The target is a bacterial DUF1572 domain-containing protein, and the sequence used may be just one domain of it. Its site is a largely helical surface, where small and hydrophobic side chains lie among histidines and charged residues, bordered by loops.

Target sequence: MQPYAQEFRRYKRMLEEAVAQLDDEALFTRLGPGENAVADLWKHLSGNLRSRFTNFLSEDGEKPWREREAEFDASGASRSELEHAWREAWAIVEREALALGEADRTRRVTIRGVGFSVEEALARSLAHLAYHVGQIVLLGRHLKGPAWRFLTIPPGQSARYNQNPDKERG

The starting binder, a three-helix miniprotein of 69 residues: GDDDDDATKAAEFLEFAQQFMDLALQAEPNLSPELIAAFAELHEAYKERFGDDDDMGDGGFFRRMLRNS

Folding the sequences together gives this model.
Amino acid sequence: MQPYAQEFRRYKRMLEEAVAQLDDEALFTRLGPGENAVADLWKHLSGNLRSRFTNFLSEDGEKPWREREAEFDASGASRSELEHAWREAWAIVEREALALGEADRTRRVTIRGVGFSVEEALARSLAHLAYHVGQIVLLGRHLKGPAWRFLTIPPGQSARYNQNPDKERG
Amino acid sequence: GDDDDDATKAAEFLEFAQQFMDLALQAEPNLSPELIAAFAELHEAYKERFGDDDDMGDGGFFRRMLRNS
Repeated sequence: MQPYAQEFRRYKRMLEEAVAQLDDEALFTRLGPGENAVADLWKHLSGNLRSRFTNFLSEDGEKPWREREAEFDASGASRSELEHAWREAWAIVEREALALGEADRTRRVTIRGVGFSVEEALARSLAHLAYHVGQIVLLGRHLKGPAWRFLTIPPGQSARYNQNPDKERG
Repeated sequence: GDDDDDATKAAEFLEFAQQFMDLALQAEPNLSPELIAAFAELHEAYKERFGDDDDMGDGGFFRRMLRNS
């Protein structure tokens, strides 16, 4: 479980460094009709993580209170509200998911009634996080242009749960 | 393969994410065609593995970037 925790925290830092360099105008800029601003993606990530990981081992990962469509609309929020939601979501992620041990890896959870091992649910959620952080980084670079500051993120692990650890070193 | 669990699918996808991030961390600040193409591959890799089961958001911005680059 330690490799998942490292990667979750690495992508968290990438997001935080990306959004910290955007002023509020850039943060909320939608580049075209129906497209998401960085703020919209940030709100969505907080809502998704909160839904997946609140009572992770005992409740379905798609909560009945979740308003998925509203997650992609940050237009009524402030930066402070986005930061608060992110901190709340991460408190849940740390407590409910990243604190799990190796003995928990094969335990069963559900998302929309579909069964997954704990490892599958973590890996799936990490992929989702990484995808949207990729969008945020791409958008952030576009919005900042030459003023973009490169993120200060350590190298990742590319082969965490297949049988060939350390593939990145090869 | 065709019975791969979501942990295996995620590992494959995360290699695309790492490739994209390596370019983004080391590339010039402006968006190069190489970086945009790497994101397009990341987008398609995510859609292929998780597009029916997860929240993707939109892809229109990146198509516009490819056309304009």

All structures and binding outcomes here come from computational prediction, and none has been measured. Each design adds mutations to the baseline, the best binder so far.

## Design 1

Binder mutations A11E and F50M replace an alanine with no consistent contact and a phenylalanine lying against target R124 and A127. The pair is predicted to be tolerated, without gain, and the baseline stays. The binder shifts, and neither new residue engages the target. Binder F13 picks up target A123 and R124, perhaps offsetting the lost ring.

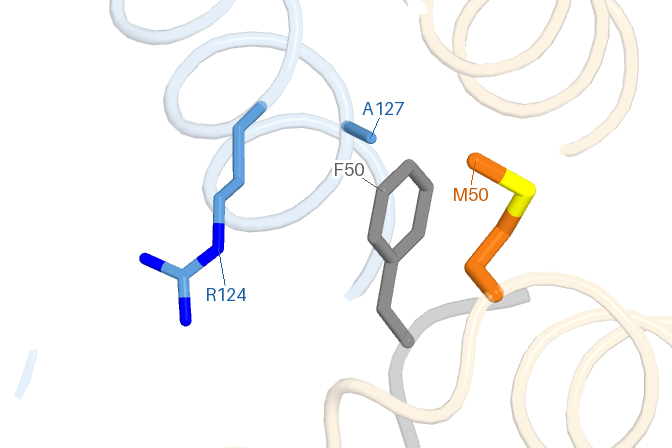
F50M beside target R124 and A127, with the old side chain gray, the new one orange and target residues blue. These views use one predicted model apiece and draw its polar contacts as dashes; the text counts only contacts that most of the models share.

## Design 2

A17Q enlarges a residue grazing target Y11 and A130, while L35M replaces a leucine against target L138 and R141. Predicted affinity is essentially unchanged, so neither is kept. In a shifted pose, Q17 hydrogen-bonds to target E7 and Y11, but M35 loses the leucine's contacts. Gain and loss may cancel.

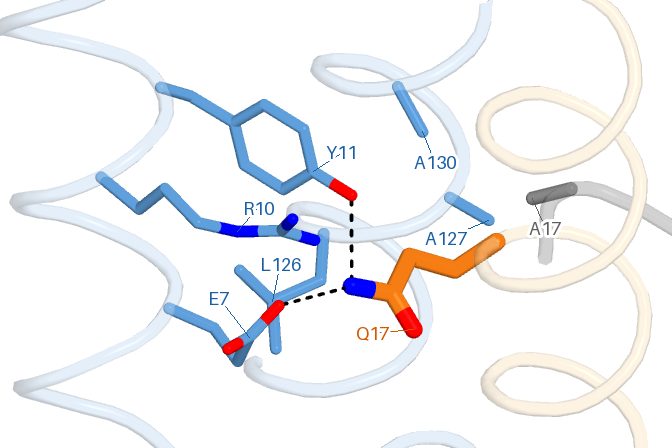
A17Q, with the old binder overlaid on the new pose, near target E7, Y11, L126 and A130.

## Design 3

A11E, at a position free of steady contacts, comes with P29R, where proline skims target R141, G145 and P146. This is predicted to be advantageous and becomes the baseline. E11 remains unengaged, while R29 lies against target F150. The pose shifts, and binder D6 trades its salt bridge with target R124 for one with R108. Arginine's long, flat-ended side chain suits an aromatic neighbor, though neither mutation can be credited separately.

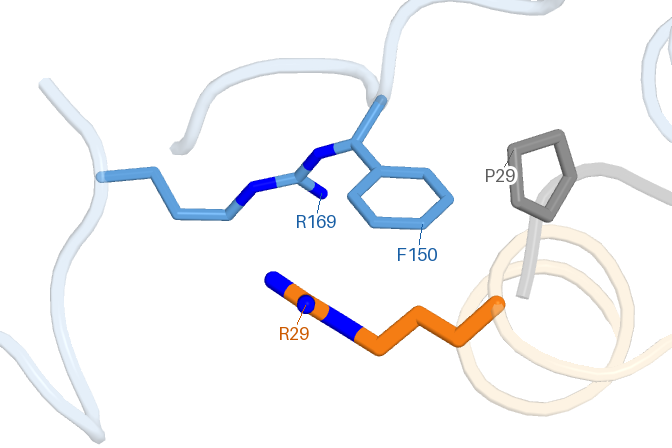
P29R, with the old binder overlaid on the new pose, near target F150 and R169.

## Design 4

F13T removes a ring spanning target E120, A123, R124 and A127, and E28D shortens a residue hydrogen-bonded to target R141, W148 and L151. The complex is predicted to be about as stable, and the baseline holds. T13 still reaches A123 and R124, and D28 retains those hydrogen-bond partners, which probably cushions the change.

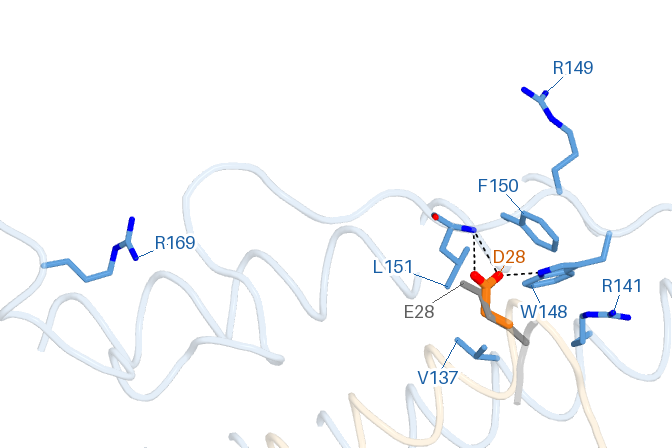
E28D among target R141, W148, F150 and L151.

## Design 5

F20M changes the ring resting on target A130 and Y131, and N68A trims a residue at the fringe of target L31 and H142. Together they are predicted to be tolerated but are not adopted. M20 keeps both partners, suggesting that a flexible hydrophobe can stand in for the ring. A68 loses contacts that were already marginal.

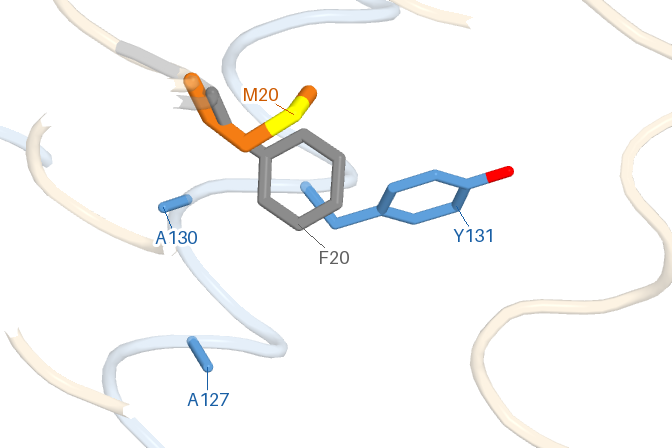
F20M beside target A127, A130 and Y131.

## Design 6

F20I and F39L remove two binder rings, the first against target A130 and Y131, the second against Y131, G134 and L138. The pair is expected to reduce affinity and is dropped. I20 keeps its partners, but L39 only brushes L138. Leucine may be too small to fill the space over target G134, although isoleucine's branching at position 20 could also contribute.

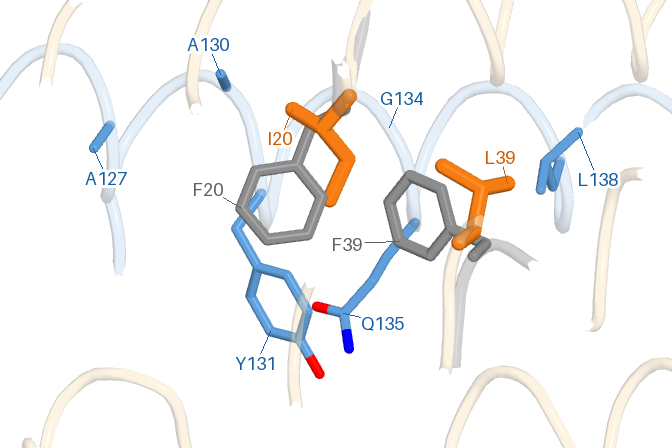
F20I and F39L with target A130, Y131, G134 and L138.

## Design 7

R29Q replaces the arginine against target F150, and Y46Q a tyrosine now only skirting target R124 and A127. Expected affinity hardly moves, and the baseline stays. Both glutamines make only glancing contacts. Close contact with F150 therefore seems dispensable, which cautions against using it to explain design 3.

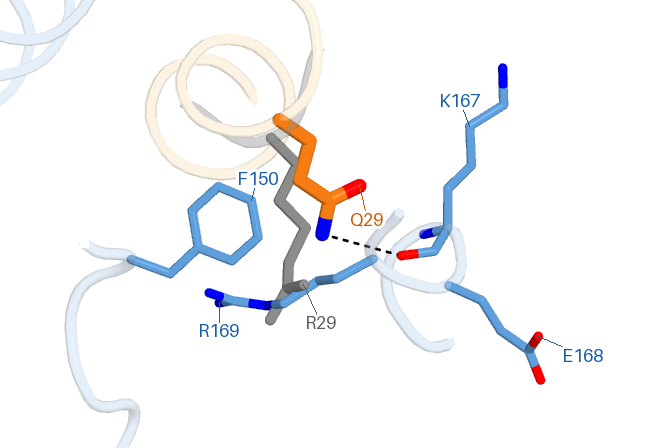
R29Q near target F150, K167, E168 and R169.

## Design 8

D54P replaces a loop aspartate that forms salt bridges with target R112 and R124 and a backbone hydrogen bond to R68. G60S alters a glycine just within reach of target E35. The pair is predicted to stabilize the complex and is carried forward. P54 rests against R68, while S60 stays peripheral. Losing salt bridges hardly explains a gain, so proline may instead hold the loop in a favorable shape; nearby binder M56 does gain a backbone hydrogen bond to target Y131. A contribution from serine remains possible.

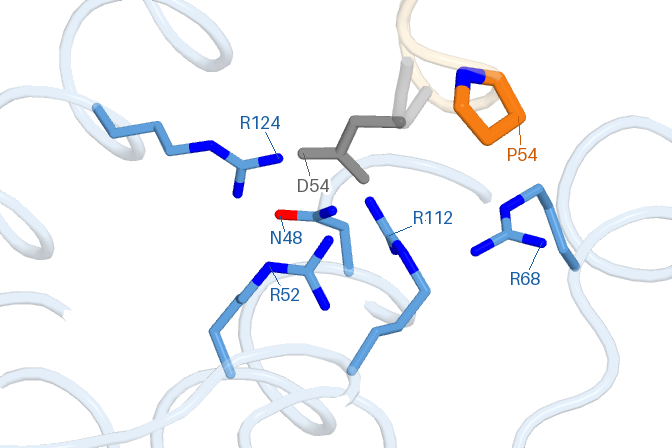
D54P among target N48, R52, R68, R112 and R124.

## Design 9

F20P changes the helix 1 residue against target A130 and Y131, and M56Y the loop methionine against target H128 and Y131. This is predicted to be severely damaging and is discarded. Y56 hydrogen-bonds to the H128 backbone but loses the bond to Y131, while P20 contacts target A127 and A130. Contacts change along helix 1, plausibly because proline, lacking an amide hydrogen, distorts it. The bulkier tyrosine may add to the cost.

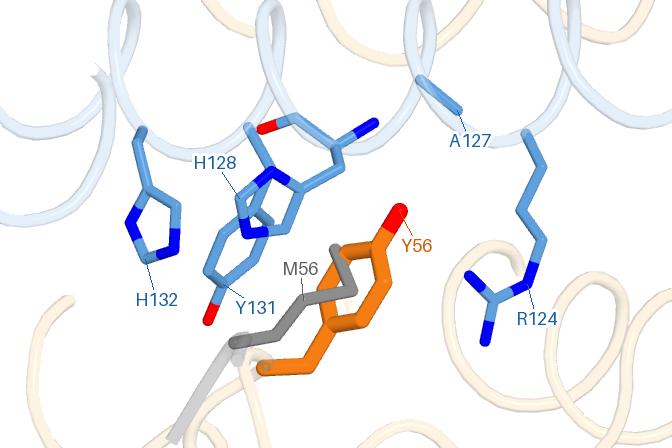
M56Y beside target H128, Y131 and H132.

## Design 10

F13M replaces the ring across target E120, A123, R124 and A127, and S69L the binder's unengaged last residue. The predicted effect is neutral, so neither is retained. M13 keeps A123 and R124, as threonine did, and L69 scarcely reaches target H142. Position 13 apparently does not require an aromatic.

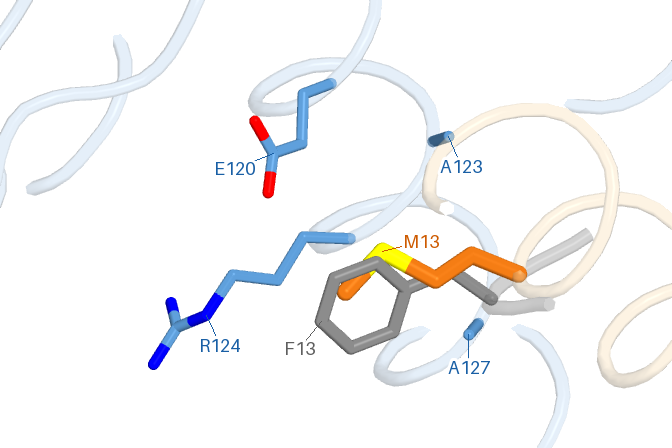
F13M with target E120, A123, R124 and A127.

## Design 11

Q18R and N68Q alter residues in faint contact with the target, at E7 and Y11 and at L31 and H142, respectively. They are predicted to be tolerated, leaving the baseline in place. Q68 settles against target L31, but R18 forms no salt bridge with E7. Both positions may be too peripheral to matter much.

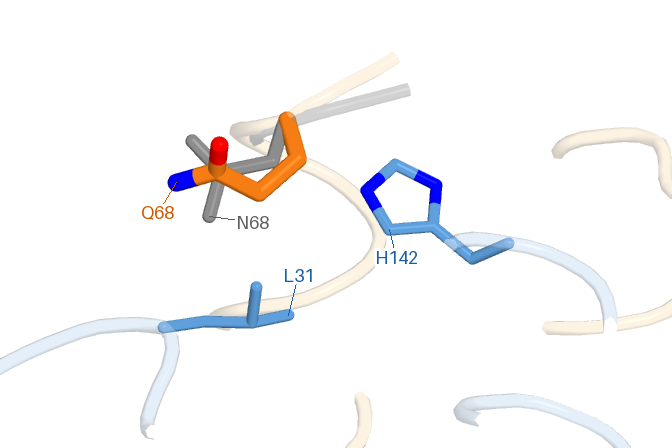
N68Q beside target L31 and H142.

## Design 12

L14F enlarges a leucine grazing target A123 and L126, alongside Q18R at the edge of target E7 and Y11. No real change in affinity is expected, and the baseline stands. F14 spreads over target P3, Y4, E7 and L126, while R18 stays marginal. The contacts do not explain why this extra packing brings no benefit.

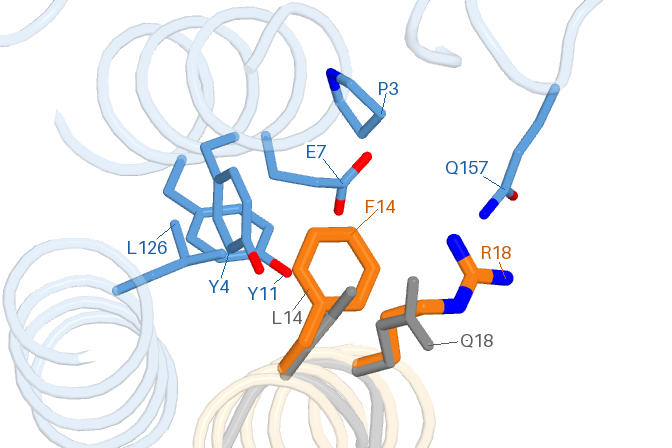
L14F and Q18R near target P3, Y4, E7, Y11 and L126.

## Design 13

F13E puts an acid in place of the ring over target E120, A123, R124 and A127, and D53W replaces a loop aspartate paired with R124. The combination is predicted to destabilize the complex and is set aside. E13 now forms a salt bridge with R124, and W53 leans on target R124 and H128. Placing charge near acidic E120 may be costly, or tryptophan may crowd the loop; the two cannot be separated here.

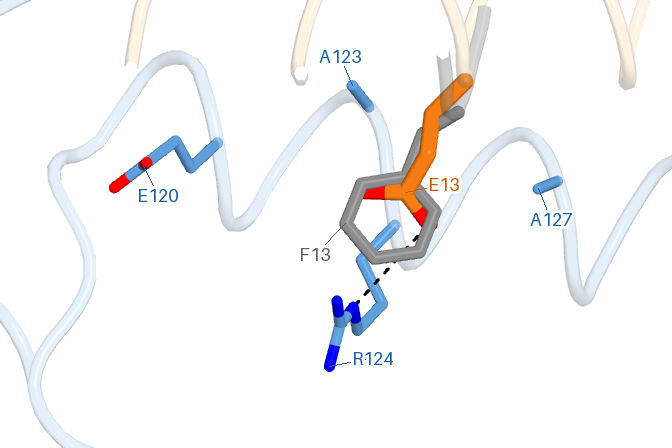
F13E with target E120, A123, R124 and A127.

## Design 14

D53Q neutralizes the aspartate paired with target R124, and N68A shortens the residue bordering target L31 and H142. Modelled binding is about the same, and neither is kept. A68 remains marginal, while Q53 hydrogen-bonds to R124, so a neutral polar partner seems sufficient there.

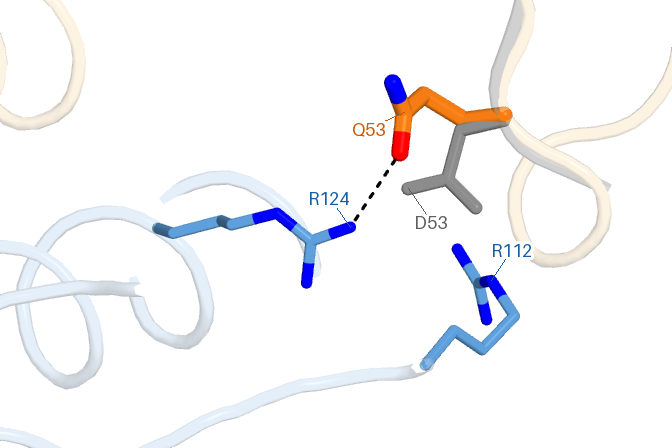
D53Q near target R112 and R124.

## Design 15

A10S adds a hydroxyl beside target E119, and Q18E puts an acid where glutamine skims target E7 and Y11. The pair is predicted to be tolerated without displacing the baseline. S10 gains a hydrogen bond to the target E120 backbone, and E18 only brushes Y11. The new bond may merely repay the cost of taking the hydroxyl out of water.

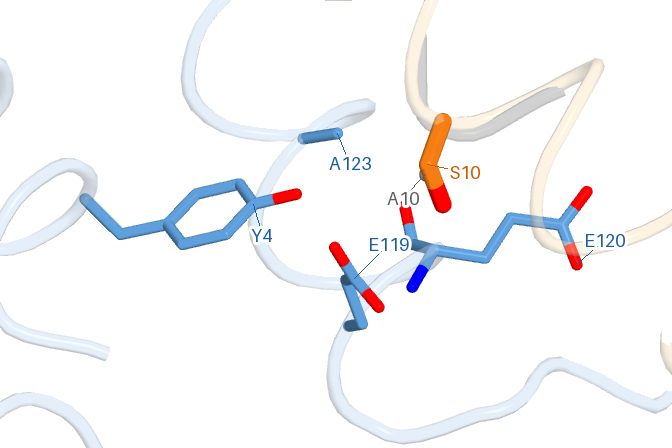
A10S among target Y4, E119, E120 and A123.

## Design 16

F13M again replaces the ring over target E120, A123, R124 and A127, now with M65L, where methionine meets target L138, L139 and H142. Predicted affinity stays level, and the baseline is unchanged. M13 holds A123 and R124, and L65 holds L138 and H142, apparently preserving enough hydrophobic contact.

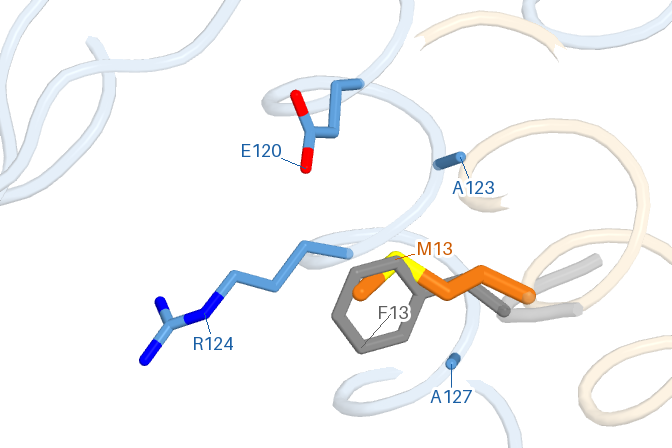
F13M beside target E120, A123, R124 and A127.

## What the target favors

The best binder is design 8, which carries A11E, P29R, D54P and G60S and is expected to have greatly enhanced affinity over the start.

Final sequence: GDDDDDATKAEEFLEFAQQFMDLALQAERNLSPELIAAFAELHEAYKERFGDDPDMGDGSFFRRMLRNS

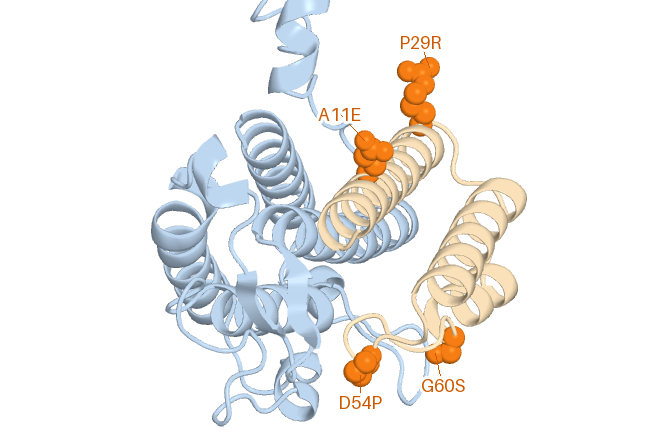
The final complex, with the target pale blue, the binder pale orange and side chains that differ from the start as orange spheres.

The predictions favor hydrophobic cover along the target helix from A123 to H142, supplied by binder F13, F20, M21, F39, M56, F61, F62 and M65. Position 13 accepts methionine or threonine, position 20 methionine, and position 65 leucine, while a ring looks safer at 39.

Polar anchors flank this cover. Binder D55 forms salt bridges with target R52, R66 and R68, suggesting a need for an acid, although it was never mutated. Binder position 28 engages target R141, W148 and L151 as either glutamate or aspartate, and position 53 meets target R124 as aspartate or glutamine. The favored combinations put proline at loop position 54 and remove it from helical position 29.

The predictions argue against proline at binder position 20 with tyrosine at 56, branched aliphatics at both 20 and 39, and an acid at 13 with tryptophan at 53. Extra contacts at the rim bring little predicted benefit, so the priority is to preserve the central packing and the shape of the binder's loop.